# Minibinder replacements against an I42 family protease inhibitor

The target is a protease inhibitor I42 family protein from Hamadaea sp.

Target sequence: MRLRQLTALPAAVLALALSGCSSTEHVGVDVGSVTLEKGQTLSIDIGAVNASIGDSWYVVESGDRAVVAEPQREYDSDCRGGEVGCGGKLSYEVKAVGVGETELVFRYCYRSGLDTCDPGPGRGPATPQTIKVTVTS

Starting binder sequence: NRDLELVREYLEAGKDVKLFFDASKRPNNLLPQGTHVLRLKGDKIEMYYVDDEGEEKLVDEVDKDEHYEALEFFFEKGIARLEEVV

Folding the sequences together gives this model.
């Protein structure tokens, strides 16, 4: 019995350890375009928002499901642990699921809904933010 | 807006105010759905979320005038409603 060769499957164990390091590509909402490999995750980092002041971000176009999964909103509140001057960090995670091209569109609205969007006095971008996503094999 | 006038009147008089935030009324609303307690401390409004066990957790602190303006929007759209004054 070749137990040392079976225990030498550290290459297989090492490969499993490396699978936990699959890349996440980080971009700003203003990147314009990005290329991903199938299976890669894109993090669209909106950055600082304060919902209590009236910041709102909307997903206007969520993309083609054959190319990307539904964008998942991630929010990390700064108020945890008794902090003052609160707000948080907002991002969207998007998994590349198939070869192709699609668009994601995000919109900032200040104290307004998407249908009557007012981008306000400069807390966020004045126009919709379009990201062209290309997924390769 | 009568609810905003009541909130302002009570907070400025040193009373706490309870609001209900309805997350279904604001797509991508980052404020947790449920009861929030507002407390005016100097020129800042502290907002506490009340969880299912009744424990208050600080979720925001903002300049009072900024929050009064945001509340006008929240009340207009039904995102918040006044529950009670303490």
């Amino acid at each position: 019995m070749r137990l040392r060769q079976l225990t030498a499957l550290p290459a297989a164990v090492l490969a499993l350890a490396l699978s936990g390091c699959s890349s996440t590509e980080h971009v700003g909402v203003d990147v314009g375009s990005v290329t991903l490999e199938k299976g890669q995750t894109l993090s669209i980092d909106i950055g600082a928002v304060n919902a209590s002041i009236g910041d709102s971000w909307y997903v206007v176009e969520s993309g083609d499901r054959a190319v990307v999964a539904e964008p998942q909103r991630e929010y990390d509140s700064d108020c945890r642990g008794g902090e003052v001057g609160c707000g948080g960090k907002l991002s969207y995670e998007v998994k590349a699921v198939g070869v192709g091209e699609t668009e994601l569109v995000f919109r900032y609205c200040y104290r307004s809904g998407l249908d009557t969007c007012d981008p306000g006095p400069g807390r966020g971008p004045a126009t919709p933010q379009t990201i062209k996503v290309t997924v390769t094999s | 807006n009568r609810d905003l006038e009541l909130v302002r009147e009570y907070l400025e008089a040193g009373k706490d105010v309870k609001l209900f935030f309805d997350a279904s009324k604001r797509p991508n609303n980052l404020l947790p759905q449920g009861t929030h307690v507002l407390r005016l401390k100097g020129d800042k409004i502290e907002m506490y979320y009340v969880d299912d066990e009744g424990e208050e957790k600080l979720v925001d602190e903002v300049d009072k005038d900024e929050h009064y303006e945001a509340l006008e929007f929240f009340f207009e759209k039904g995102i918040a409603r006044l529950e009670e004054v303490v």

The structures and binding effects described here are a model's plausible estimates, and none has been measured.

## The binder's strand, loop and second helix

Binder D60, on the fourth strand, hydrogen-bonds to target S52 and rests against it and C86. What does D60N do?

Prediction: Binding is reduced, and the model cannot place the mutant reliably. Asparagine is nearly the same size as aspartate, so the charge or the pair of acceptor oxygens probably matters.

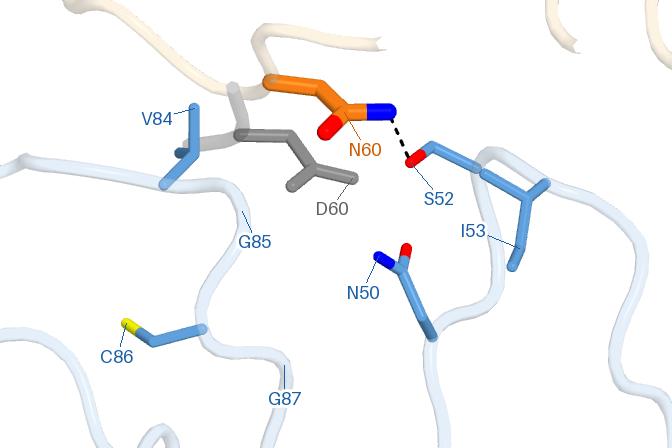
D60N near target N50, S52 and C86, with the old side chain gray, the new one orange and target residues blue. Each close-up shows one of several predicted models, with close polar atoms joined by dashes; the text counts only contacts that most of the models share.

In the binder, loop residue L30 touches target A51, R73 and Y75, helix residue H67 bonds to the target's S52 backbone, and Y68 has no consistent contact. How does L30D with H67K and Y68F fare?

Prediction: It scores below the running best, with an uncertain binding mode. Aspartate may suit leucine's partly nonpolar surroundings poorly, but no replacement is isolated.

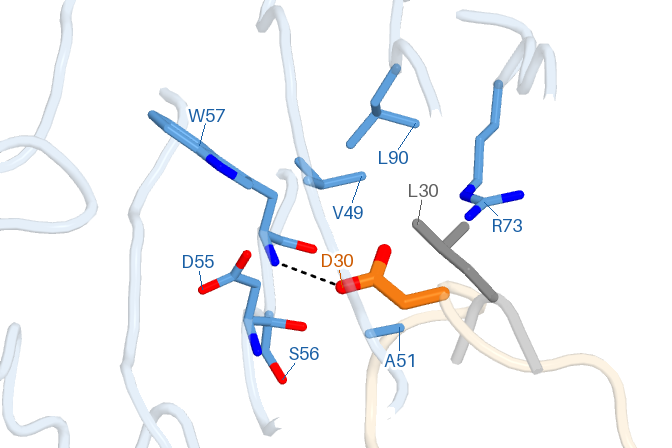
L30D with target V49, A51 and R73.

What if L30D comes with E66R and A70R? On the binder's helix, E66 forms a salt bridge with target R111, and A70 lies against target I53.

Prediction: The effect is strongly negative, and no dependable complex emerges. Position 66 could now repel target R111, though any of the three replacements might be responsible.

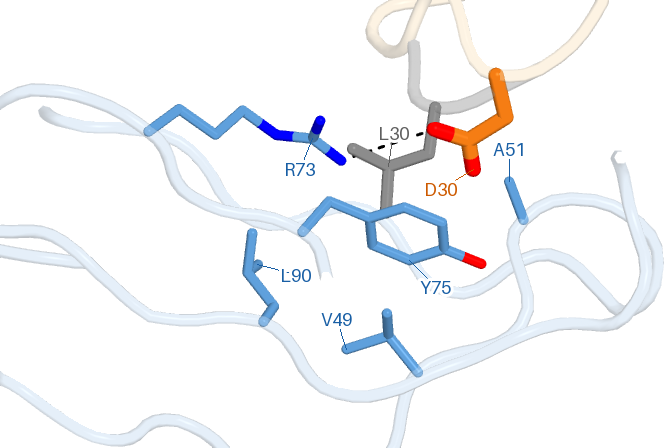
L30D with target A51, R73 and Y75.

What does A70R alone do, at that contact with target I53?

Prediction: The mutant scores far below the running best and has no settled placement. A long, charged side chain probably cannot fit where alanine's methyl group sits.

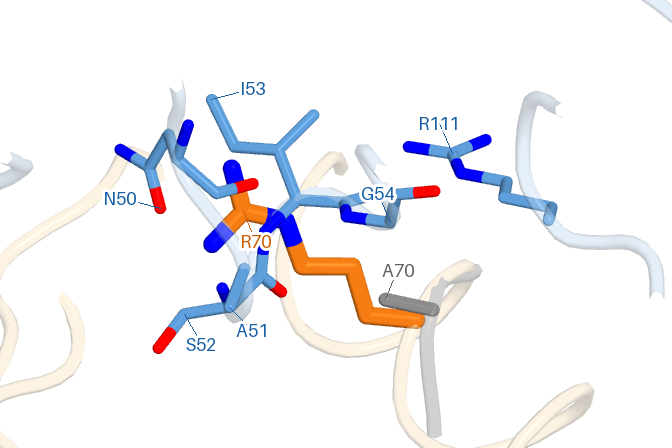
A70R overlaid on the earlier design's pose, with target S52, I53 and R111.

Binder L31, in the loop, leans on target A51. What follows from L31H?

Prediction: Binding is improved, and this mutant becomes the running best. Histidine keeps the A51 contact and adds a hydrogen bond to target S52, a likely source of the gain. The loop also readjusts: binder R26 loses its hydrogen bonds, while binder N28 gains one to the target's D55 backbone.

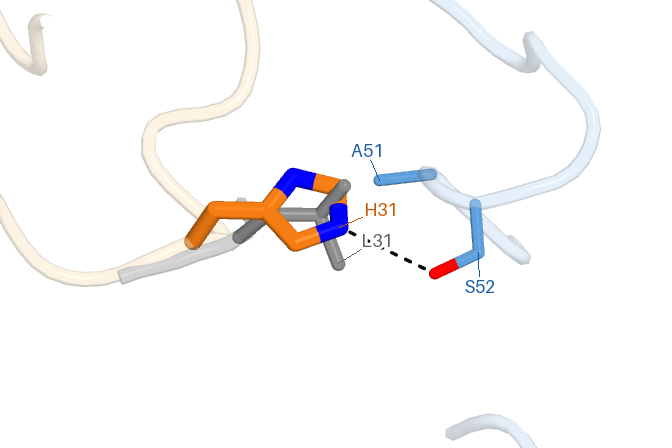
L31H with target A51 and S52.

## The helix face and neighbouring positions

Binder E69 lies against target R111 and forms a salt bridge with it. How does the shorter acid of E69D compare?

Prediction: It is expected to reduce affinity. Both interactions survive, although binder N29 loses its contact with target R73. The contacts offer no clear explanation.

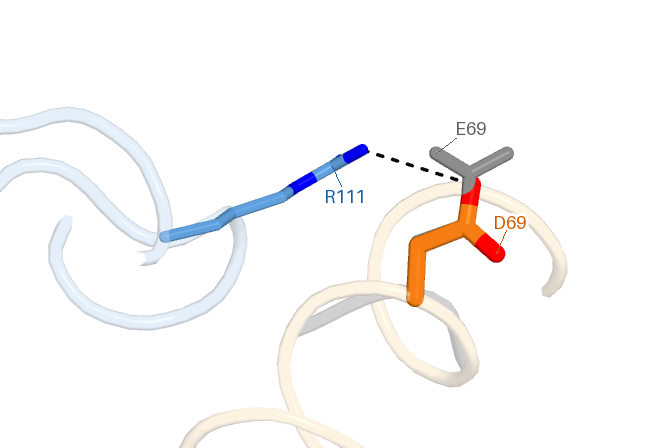
E69D with target R111.

Binder H67 sits against target S52 and hydrogen-bonds to its backbone. What is the effect of H67Q?

Prediction: The effect is negative. Glutamine keeps the bond but loses the close fit, and binder N28 loses its bond to the target's W57 backbone. Despite gains elsewhere, these losses may tip the balance with this version of the loop.

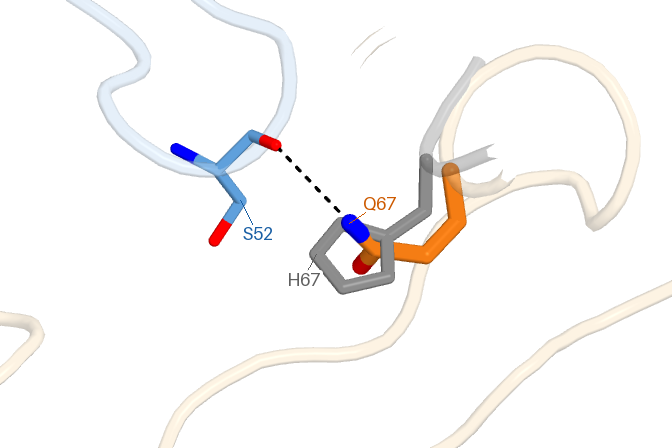
H67Q with target S52.

Binder D60 still hydrogen-bonds to target S52. What happens with D60H?

Prediction: Binding is greatly reduced, and the mutant's position is uncertain. Histidine is bulkier and, like asparagine, lacks the negative charge, which again suggests a need for a small carboxylate.

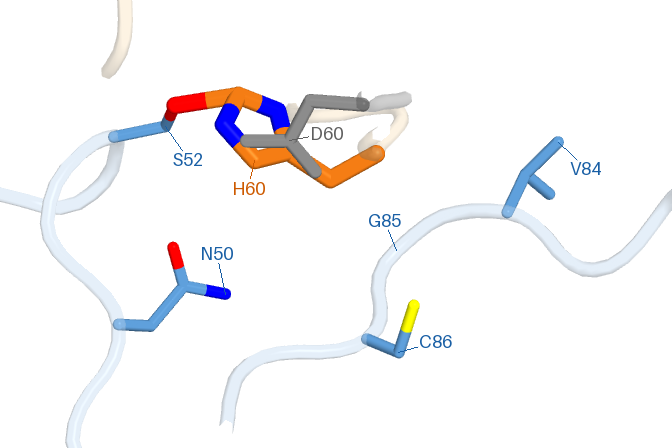
D60H with target N50, S52 and C86.

Binder R26 now has no regular partner, strand residue E61 only grazes target V84 and G85, and H67 holds target S52. How do R26F, E61I and H67Q fare together?

Prediction: The mutant scores below the running best. The binder moves, with F26 meeting target S56, I61 touching target G82 and V84 and bonding to G85, and Q67 keeping its bond. Binder P27 loses target S56 and Y58, and binder N28 loses its D55 bond. These losses may outweigh the additions, but no single cause is established.

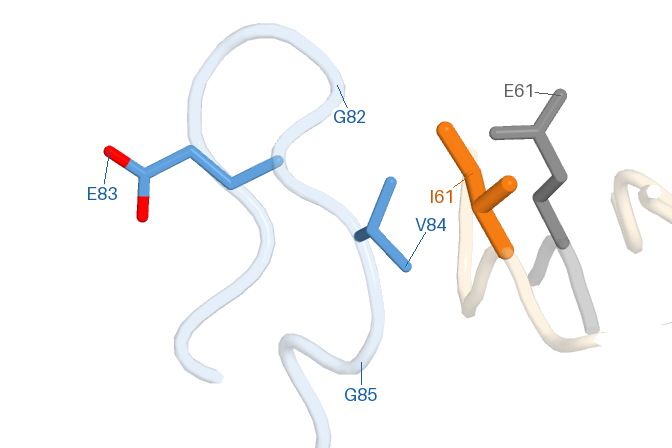
E61I with target G82, V84 and G85.

## The loop and the surface around target S52

Binder L30 nestles against target A51 and Y75. What does the aromatic replacement L30Y do?

Prediction: The effect is strongly negative, leaving no trustworthy arrangement. The site may be too cramped for tyrosine.

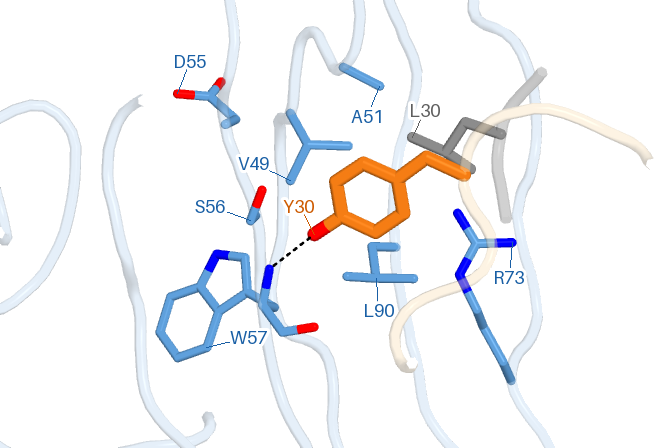
L30Y with target V49, A51 and R73.

Binder D60 bonds to target S52, binder A70 meets target I53, and binder F73 covers target R111 and S112. What comes of D60I, A70I and F73L?

Prediction: Binding is sharply reduced, and the model finds no convincing fit. Losing the carboxylate and enlarging position 70 both echo earlier setbacks, so F73L cannot be judged separately.

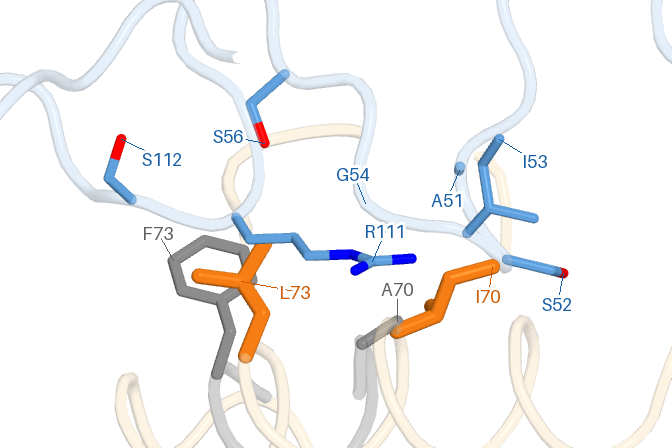
F73L and A70I overlaid on the earlier design's pose, with target I53, R111 and S112.

Binder N28 touches target S56 and hydrogen-bonds with target D55, W57 and R73. What if N28G joins R26F and H67Q, at the unengaged arginine and the histidine beside target S52?

Prediction: The combination is expected to enhance affinity and becomes the running best. The binder repositions, and F26 spreads over target G54, S56, R111 and S112. G28 bonds backbone to backbone with target W57, binder N29 gains bonds to the target's A51 and D55 backbone, and Q67 both touches and bonds to target S52. Glycine may let the loop settle around the new ring, but its contribution is not isolated.

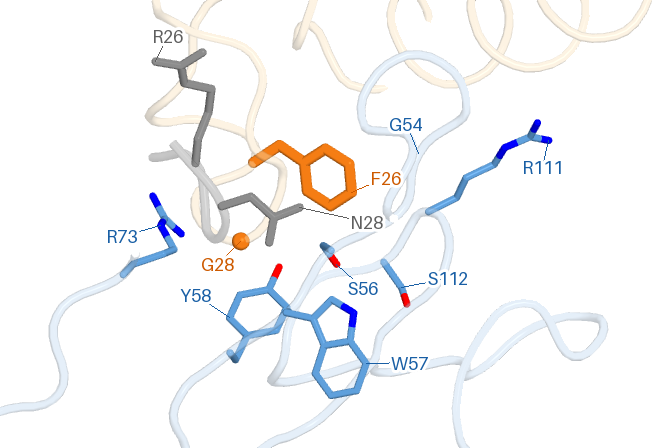
N28G and R26F with target G54, S56, W57 and R111.

Binder E61 brushes target G85 and C86, A70 meets target I53, and helix residue F74 rests on target S52 and G54. How does E61L with A70V and F74Y compare?

Prediction: It scores far below the running best, without a reliable binding mode. Crowding by valine would fit the other results at position 70, though the leucine or the added hydroxyl could also contribute.

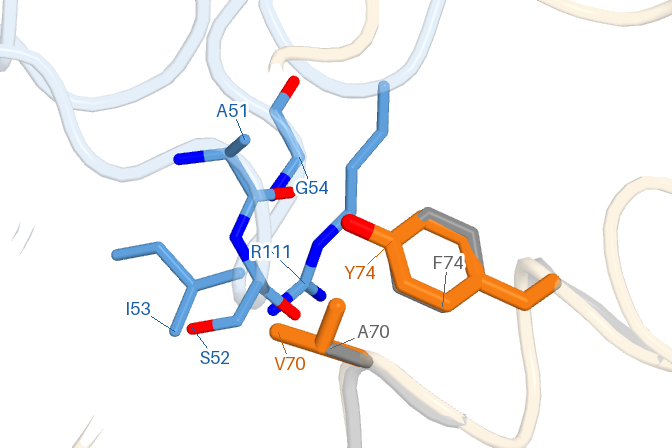
A70V and F74Y overlaid on the earlier design's pose, with target S52, I53 and G54.

## The strand and helix contacts

What does E61I do alone, given binder E61's faint contact with target G85 and C86?

Prediction: The effect is positive, making this the running best. Isoleucine lies against target G82 and V84, and its backbone bonds to that of G85. A branched, nonpolar residue that favors strands probably suits this target loop, even though it appeared in a lower-scoring combination earlier.

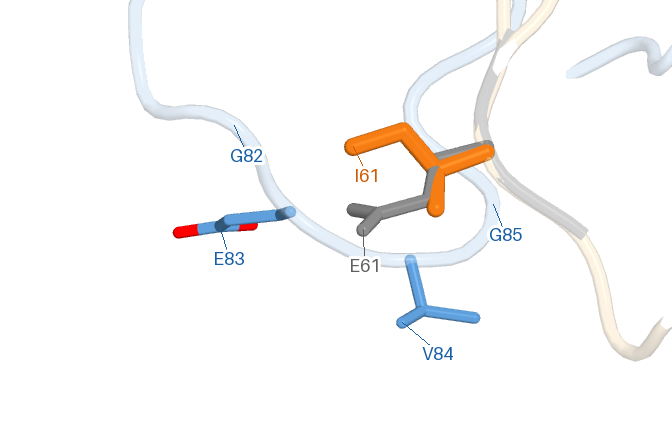
E61I with target G82, V84 and G85.

Binder P27 bonds through its backbone to target R73, I61 holds target G82, V84 and G85, and E69 now only skims target R111. What follows from P27L, I61M and E69R?

Prediction: Binding is much reduced, and the placement is unresolved. A looser loop, lost branching at 61 or repulsion from target R111 could each be involved.

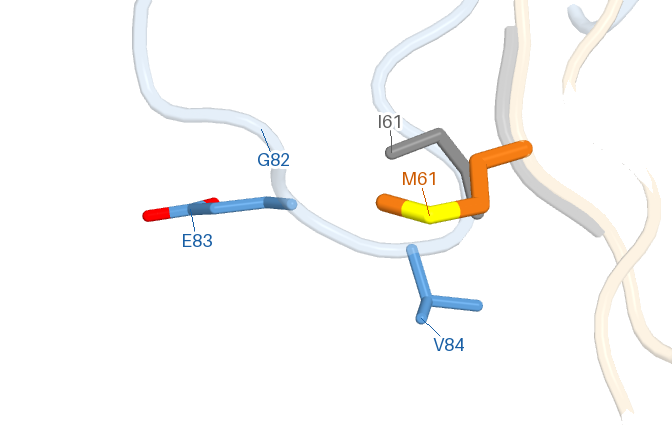
I61M overlaid on the earlier design's pose, with target G82, E83 and V84.

Binder L30 now contacts target R73, Y75 and L90, E66 touches target I53, and E69 skims target R111. What about L30P, E66S and E69D?

Prediction: The mutant scores above the running best and takes its place. P30 fits against target V49, A51 and Y75, S66 makes only light contact, and D69 forms a salt bridge with target R111. Binder V59 gains a bond to target S77, while binder H31 loses one to A51. Compact, nonpolar proline may suit a site where tyrosine fared badly, but the credit cannot be divided. E69D alone scored lower earlier, so its value may depend on context.

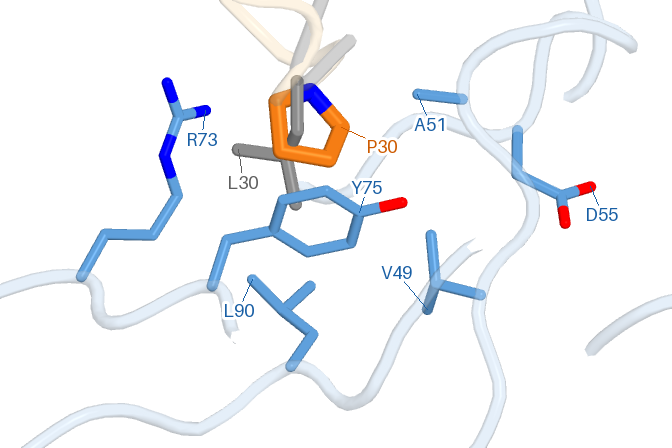
L30P with target V49, A51 and Y75.

Binder A70 still faces target I53. What does A70I do by itself?

Prediction: It is expected to reduce affinity greatly. Isoleucine reaches target S52, I53 and R111, but binder M47, D60 and I61 lose contacts with target S52, N50 and G82, respectively. The extra bulk probably wedges the surfaces apart.

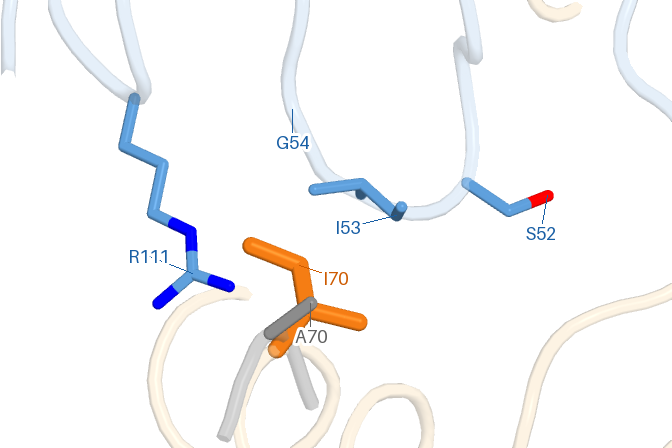
A70I with target S52, I53 and R111.

Binder V62, on the fourth strand, also presses against target I53. What is the effect of V62A?

Prediction: The effect is strongly negative. Alanine hardly reaches I53, and binder F26, K44 and D60 lose contacts with target R111, V84 and G87, respectively. Binder S66 gains a bond to R111, but removing two methyl groups probably leaves a destabilizing gap.

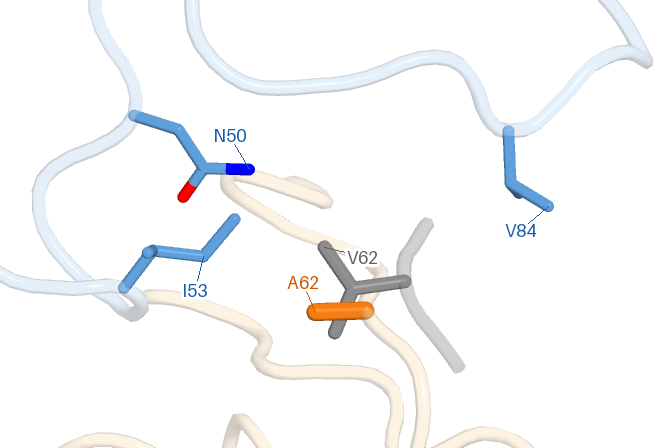
V62A with target N50, I53 and V84.

## What the target wants from a binder

The best design overall carries R26F, N28G, L30P, L31H, E61I, E66S, H67Q and E69D. Its predicted binding is far above that of the start, and its interface is modelled with confidence.

Final binder sequence: NRDLELVREYLEAGKDVKLFFDASKFPGNPHPQGTHVLRLKGDKIEMYYVDDEGEEKLVDIVDKDSQYDALEFFFEKGIARLEEVV

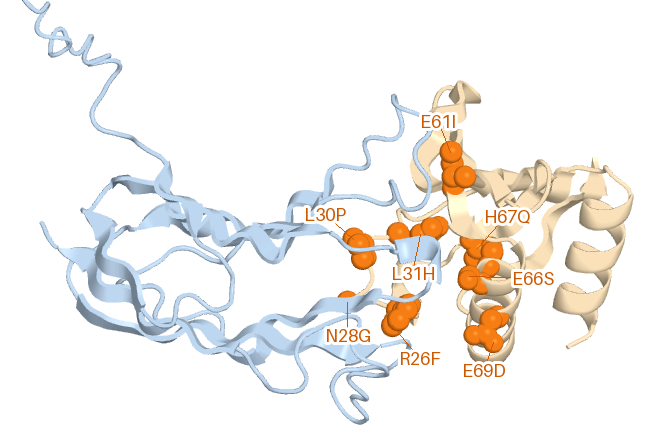
The final complex, with the target pale blue, the binder pale orange and side chains that differ from the start as orange spheres.

The predictions favor a close fit around the target's short A51–I53 helix. Single replacements give the clearest guidance: aspartate at binder position 60 to bond with target N50 and S52, histidine at 31 beside target A51 and S52, and isoleucine at 61 against target V84. Target I53 is best met by valine at 62 and a small alanine at 70.

Combined replacements give weaker support to an aromatic ring at binder position 26, glycine at 28 and proline at 30, in a loop that bonds to the target's backbone. In that setting, glutamine at 67 bonds to target S52 and aspartate at 69 pairs with target R111. Binder F73 and F74 add nonpolar contacts, though neither is tested alone.

The predictions argue against enlarging binder position 70, shrinking 62, removing the carboxylate at 60 or placing tyrosine at 30. Less certainly, they also disfavor aspartate at 30 and positive charges facing target R111.